This site on general stress protein 26 from Nitrosospira poses a mixed chemical problem. A strand offers backbone hydrogen bonds, but acidic side chains lie along and around it, close to nonpolar patches on a neighboring helix and the N-terminal segment. A binder has to cover those patches without leaving polar groups buried and unpaired.

Target sequence: MQIEEQHDAALKKVAEMVGDTKFAMLTIMERDGTLRSRPMSTMQLDADGNLWFFTSQSSLKFVEGQRQWQVNLCYVRTDKQDCLSISGSAQFVHDNEKMKDLWTPEIKSWFPNGLDDPDLTLLKVSIVEAEYWDGPR

Starting design, a 94-residue minibinder: MPRRFLIIVVAVVREGGRRRISVMRTEVSEDDDLEAVVEAHVARIGRQLPPGLDYGFRIYVRHLDDDDPDDDDRRLIRRIERLLRRALERLAAQ

Predicted complex (target, then binder):
Amino acid sequence: MQIEEQHDAALKKVAEMVGDTKFAMLTIMERDGTLRSRPMSTMQLDADGNLWFFTSQSSLKFVEGQRQWQVNLCYVRTDKQDCLSISGSAQFVHDNEKMKDLWTPEIKSWFPNGLDDPDLTLLKVSIVEAEYWDGPR
Amino acid sequence: MPRRFLIIVVAVVREGGRRRISVMRTEVSEDDDLEAVVEAHVARIGRQLPPGLDYGFRIYVRHLDDDDPDDDDRRLIRRIERLLRRALERLAAQ
Repeated sequence: MQIEEQHDAALKKVAEMVGDTKFAMLTIMERDGTLRSRPMSTMQLDADGNLWFFTSQSSLKFVEGQRQWQVNLCYVRTDKQDCLSISGSAQFVHDNEKMKDLWTPEIKSWFPNGLDDPDLTLLKVSIVEAEYWDGPR
Repeated sequence: MPRRFLIIVVAVVREGGRRRISVMRTEVSEDDDLEAVVEAHVARIGRQLPPGLDYGFRIYVRHLDDDDPDDDDRRLIRRIERLLRRALERLAAQ
């Protein structure tokens, strides 16, 4: 037996938490085997369940020899006392058209050379699993 | 140029005070044996999901190369959805 309304509410909650949170903490396994986290600004959650971020390719020190990596993203809303953990598969996507579509003026403060920066790229995180905990009502 | 479709199955369960959502993706070509691909995908889902929990499933199927499906695309999508629903119902009944 299946309850479709509960399913829709869960997906809506994930989208709400992602959309309301300015920064997510992205955790990756780095080359030295350390799990390390950094703040990332979510540019889009698309209809296929992918999260998109601008990043500097050189600043994300993923284990070499791979093109996709397991990552975690944590979204926390302190005012609502809820949080979301996303397990996903990350890959770099260099797509000038997508970067133009996602660009906002706020991004220039982190990437002053804009779309001409050769180190600027997109990180695509395909959601594999998401868990969230509701805060107090 | 065979038509290619993205299949996304979202499994939702409540565990106490939290919700868990699993997103499982595969692709299929119209040249594939659609029933076999669907059955294999659902079998993988069954191996990945913890047993004994009451999962809700949602299906999303779309044409990979075109966001504006024609009548043939819609017919194939509906067939894939029917195959998925039947296979997921069998999985849920275990």

All structures and effects on binding described here are computed predictions, not laboratory measurements.

At the start, binder strand 2 pairs with the backbone of target V128, A130 and Y132, while binder L6, I8 and R62 gather around target D48. Replacements always refer to the binder, and each variant is made from, and compared with, the best design so far.

## Variant 1

R19Q+V23R+F57L appears to impair predicted binding. On strand 2, R19 originally pairs with target Y132 and V23 rests against target I127; F57, on strand 3, only grazes target H7. Arginine may suit the valine's nonpolar setting poorly, but the variant cannot be placed reliably on the target, so the cause stays open.

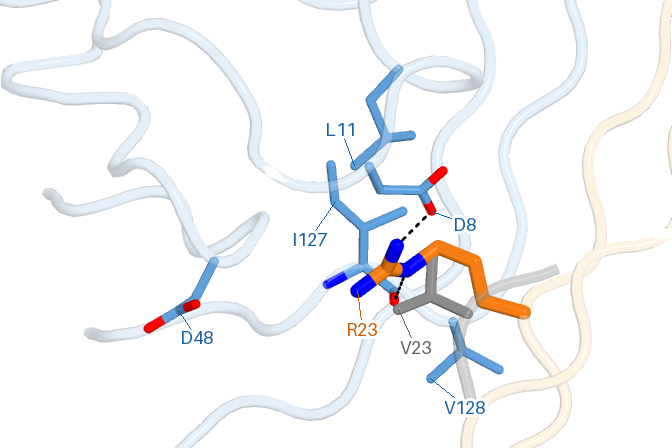
V23R near target D8, L11, D48, I127 and V128, with the old side chain gray, the new one orange and target residues blue. Each close-up shows one of several predicted models, with close polar atoms joined by dashes; some don't hold up in repeat predictions, and the text doesn't count them.

## Variant 2

Against the target, V10L makes for a better predicted binder. Valine on strand 1 hardly reaches target L11, whereas leucine packs against both D8 and L11, probably because its extra carbon spans a gap to the target helix. Binder S22 also gains a hydrogen bond to target E129. V10L is carried forward.

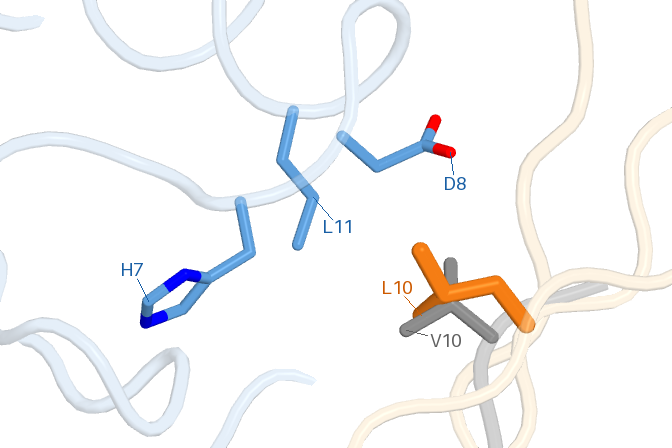
V10L beside target H7, D8 and L11.

## Variant 3

Computed for L10P+R62K: much weaker binding. L10 had packed against the target helix and R62, on strand 3, had formed a salt bridge with target D48; now no dependable complex emerges. Proline lacks a backbone NH and may disrupt strand 1, although the lysine could also contribute.

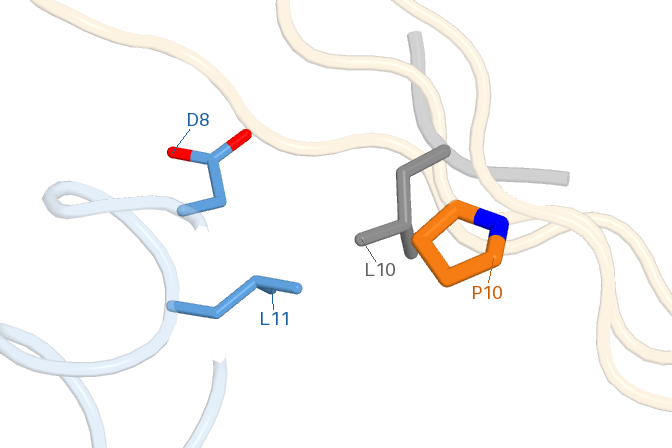
L10P beside target D8 and L11.

## Variant 4

For the L6T variant, predicted affinity falls relative to the best design so far. Leucine on strand 1 lies against target D48. The shorter, polar threonine keeps no steady contact and the binder shifts position, suggesting that leucine helps seat this end of the sheet.

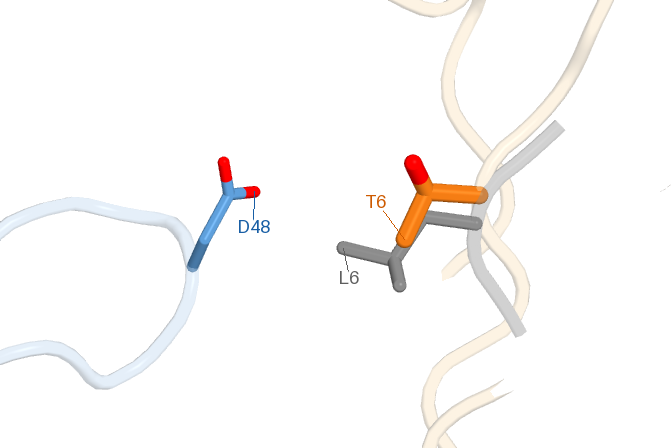
L6T beside target D48.

## Variant 5

G17N+R58G appears to improve modelled binding. In the loop before strand 2, a glancing glycine contact becomes a backbone hydrogen bond with target D134. On strand 3, glycine gives up the salt bridge from R58 to target D8, while nearby binder Y60 gains packing against target A47. Longer backbone pairing, relief of crowding or both could be responsible. Both replacements are kept.

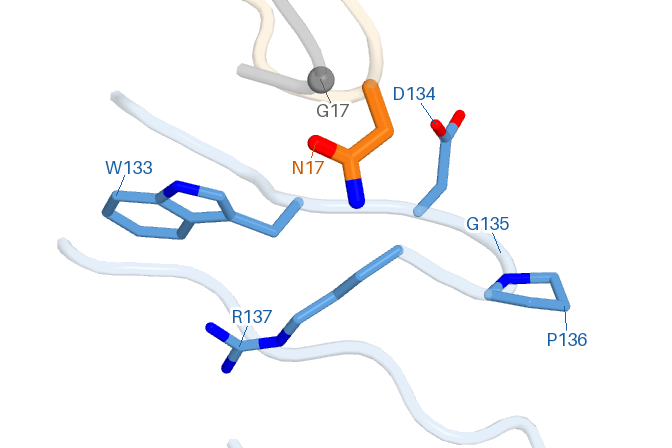
G17N beside the target stretch from W133 to R137.

## Variant 6

L10V+G56R makes for an essentially unchanged binder in the prediction. Valine keeps leucine's contact with target H7, and arginine on strand 3 reaches target Q6 where glycine had only brushed Q2. The replacements may each be neutral or may cancel, and this variant is set aside.

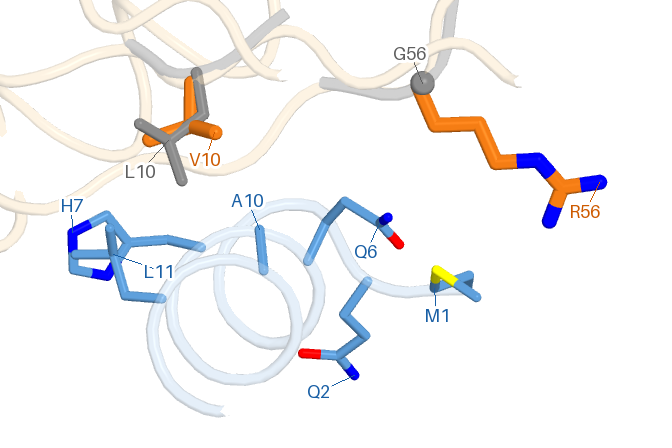
L10V+G56R with target M1, Q2, Q6, H7, A10 and L11.

## Variant 7

Computed for N17I+R62H: weaker binding. Isoleucine preserves the backbone hydrogen bond to target D134. Histidine packs against target A47 and D48, but offers D48 a hydrogen bond in place of arginine's salt bridge. The lost charge pairing is a plausible cost, though isoleucine may also fit the loop poorly.

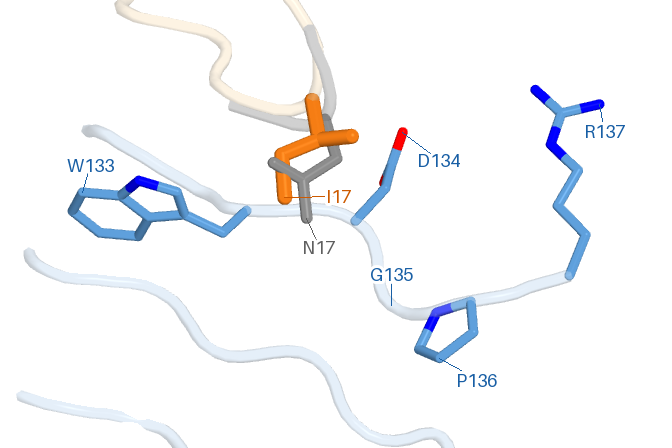
N17I beside the target stretch from W133 to R137.

## Variant 8

For F57Y+L88P, expected affinity falls sharply. F57 had rested on target M1 and I3, while L88, in helix 2, scarcely met I3. The variant has no trustworthy bound arrangement. Proline may break the helix, and tyrosine's hydroxyl may be unwelcome on a nonpolar patch.

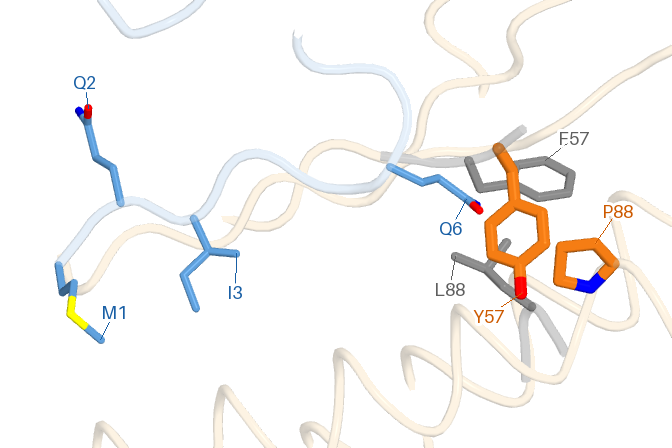
F57Y+L88P with target M1, Q2, I3 and Q6.

## Variant 9

R19E+S22N+G56R appears to improve computed binding. On strand 2, E19 retains backbone pairing with target Y132 but loses arginine's other contacts there, and N22 hydrogen-bonds to target E129 as serine did. R56 now packs against target Q2 and forms a salt bridge with target E4, while binder R85 gains packing against target E5. A firmer hold on this acidic segment may explain the gain, but G56R brought no net benefit alongside L10V, so it cannot take sole credit. All three are carried forward.

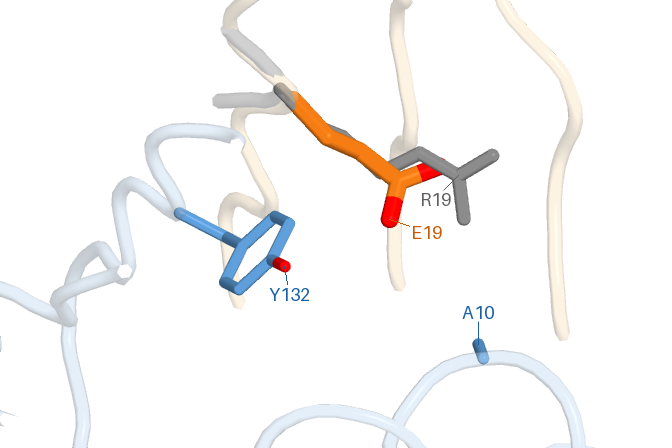
R19E with target A10 and Y132.

## Variant 10

Against the target, L10F+R56K+R85P makes for a worse predicted binder. Phenylalanine trades target L11 for E5 and Q6, lysine loses the salt bridge to target E4, and proline in helix 2 loses the one to target E5. Weaker charge pairing, a distorted helix and an oversized ring are all possible causes.

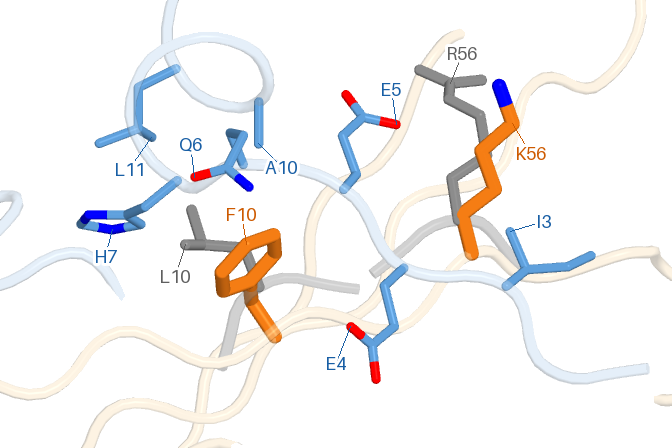
L10F+R56K with target I3 through H7, A10 and L11.

## Variant 11

Computed for I21Y+R56L: far weaker binding. I21, in the middle of strand 2, pairs with the backbone of target A130; tyrosine instead leans on target K13 and Y132. Leucine loses arginine's contacts with target Q2 and E4. The pair seems to loosen two separate parts of the interface.

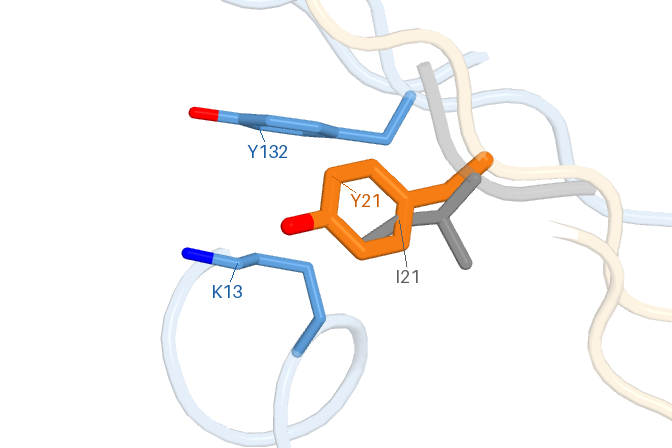
I21Y near target K13 and Y132, with the old binder laid onto the new pose.

## Variant 12

For L10T+N22F+I59L, predicted affinity stays about level. Threonine exchanges leucine's packing for a hydrogen bond to target H7 and contact with D8. Phenylalanine makes the opposite trade at target E129, packing where asparagine hydrogen-bonded. Position 59, on strand 3, remains peripheral. These exchanges may balance, and none is kept.

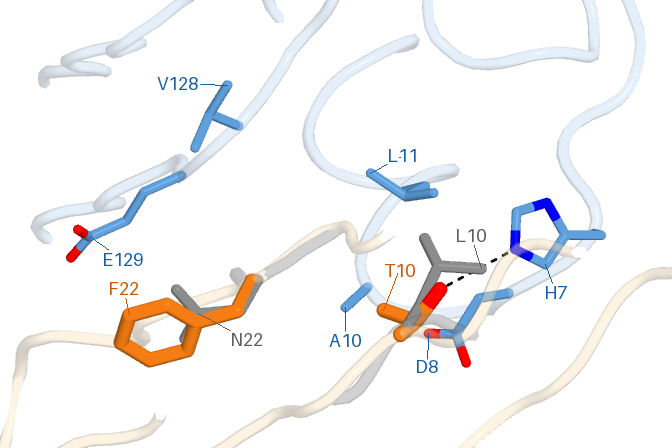
L10T+N22F with target H7, D8, A10, L11, V128 and E129.

## Variant 13

I8Y+E19W appears to impair modelled binding severely. Tyrosine on strand 1 still meets target D48, and tryptophan keeps the backbone pairing with target Y132 while adding packing. Some contacts change elsewhere, including a lost hydrogen bond from binder D54 to target M1, but they do not explain so large a drop.

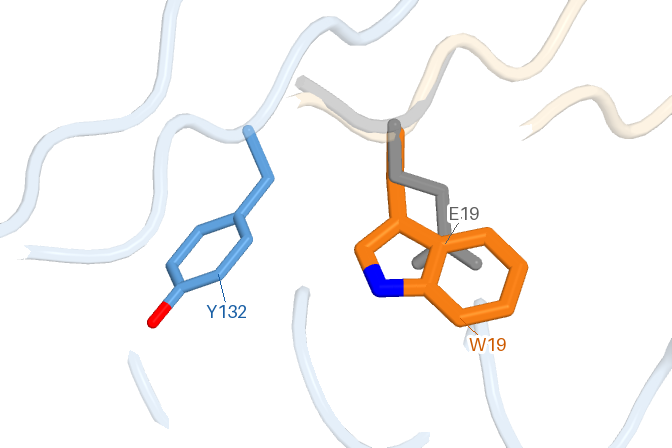
E19W beside target Y132.

## Variant 14

R25L makes for a worse binder in the prediction. From strand 2, arginine donates hydrogen bonds to the backbone of target D48, G49 and I127. Leucine's side chain cannot do so and finds no lasting contact. Binder R56 also loses target Q2 and E4, suggesting that R25 helps position the wider interface.

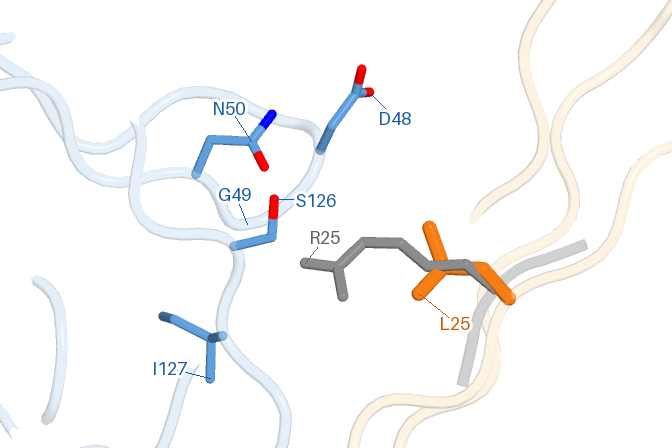
R25L with target D48, G49, N50, S126 and I127.

## Variant 15

Computed for E89S: essentially unaltered binding. Glutamate in helix 2 lies against target I3, and the shorter serine lets go. Several other contacts with target M1 and Q2 also lapse, so this edge seems to tolerate some loosening. E89 stays.

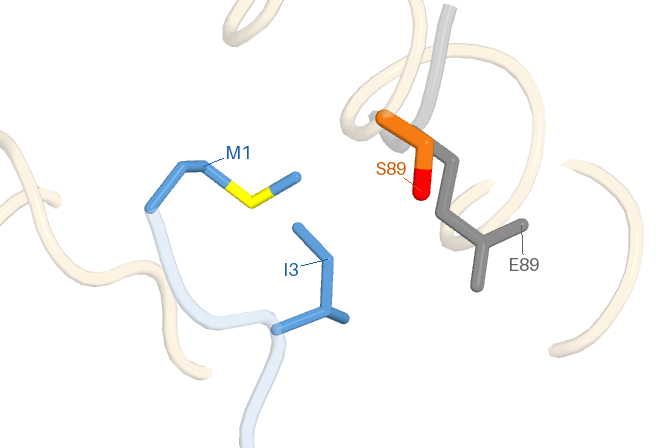
E89S beside target M1 and I3.

## Variant 16

For R20P+R56Q+E89D, predicted affinity falls steeply. Previously R20 lay across target E129 and E131, R56 paired with target E4, and E89 touched target I3. No reliable placement remains to inspect. Proline within the pairing strand is a likely culprit, though removing positive charges near an acidic surface may matter too.

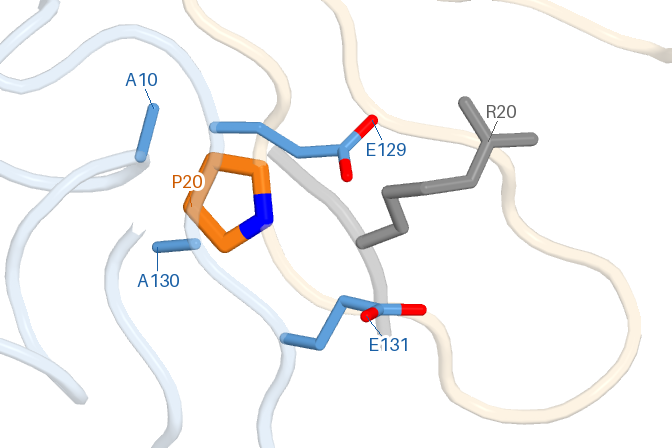
R20P near target A10, E129, A130 and E131, with the variant laid onto the earlier design's pose.

## The final design and what the target favors

The best design overall is variant 9, carrying V10L+G17N+R19E+S22N+G56R+R58G. It is predicted to bind far better than the start, and its interface is modelled with confidence.

Final sequence: MPRRFLIIVLAVVREGNRERINVMRTEVSEDDDLEAVVEAHVARIGRQLPPGLDYRFGIYVRHLDDDDPDDDDRRLIRRIERLLRRALERLAAQ

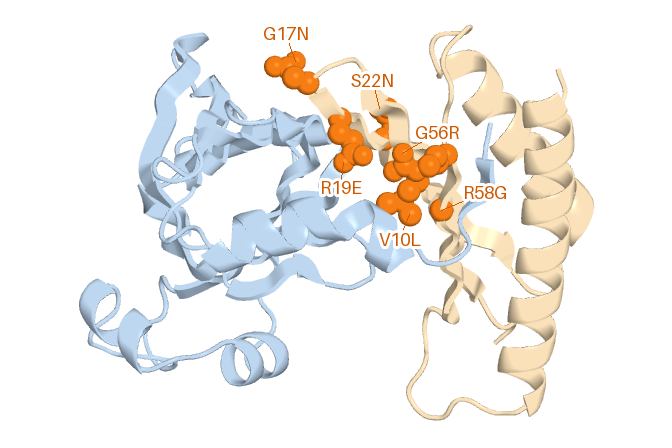
The whole final complex, with the target pale blue, the binder pale orange and side chains that differ from the start as orange spheres.

The predictions favor a binder that pairs backbones in two regions: N17, E19, I21 and V23 run along target V128 to D134, while binder Y55 and F57 engage target Q2 to E4. Moderately sized aliphatic side chains suit strand 1, where single replacements favor leucine over threonine at position 6, against target D48, and over valine at position 10, against the target helix. Smaller residues at 10 are nevertheless tolerated in combinations.

Arginine is favored at binder position 25 for hydrogen bonds to the target backbone. On less direct evidence, it also suits positions 56, 62 and 85, facing target E4, D48 and E5. Not every salt bridge is needed, as the removal of R58 shows, and binder positions 22 and 89 look permissive.

The predictions argue against proline in the binder's strands and helix 2, aromatic bulk at positions 8, 10 and 21, and arginine at 23. Each appears only alongside other replacements, so these cautions remain inferences.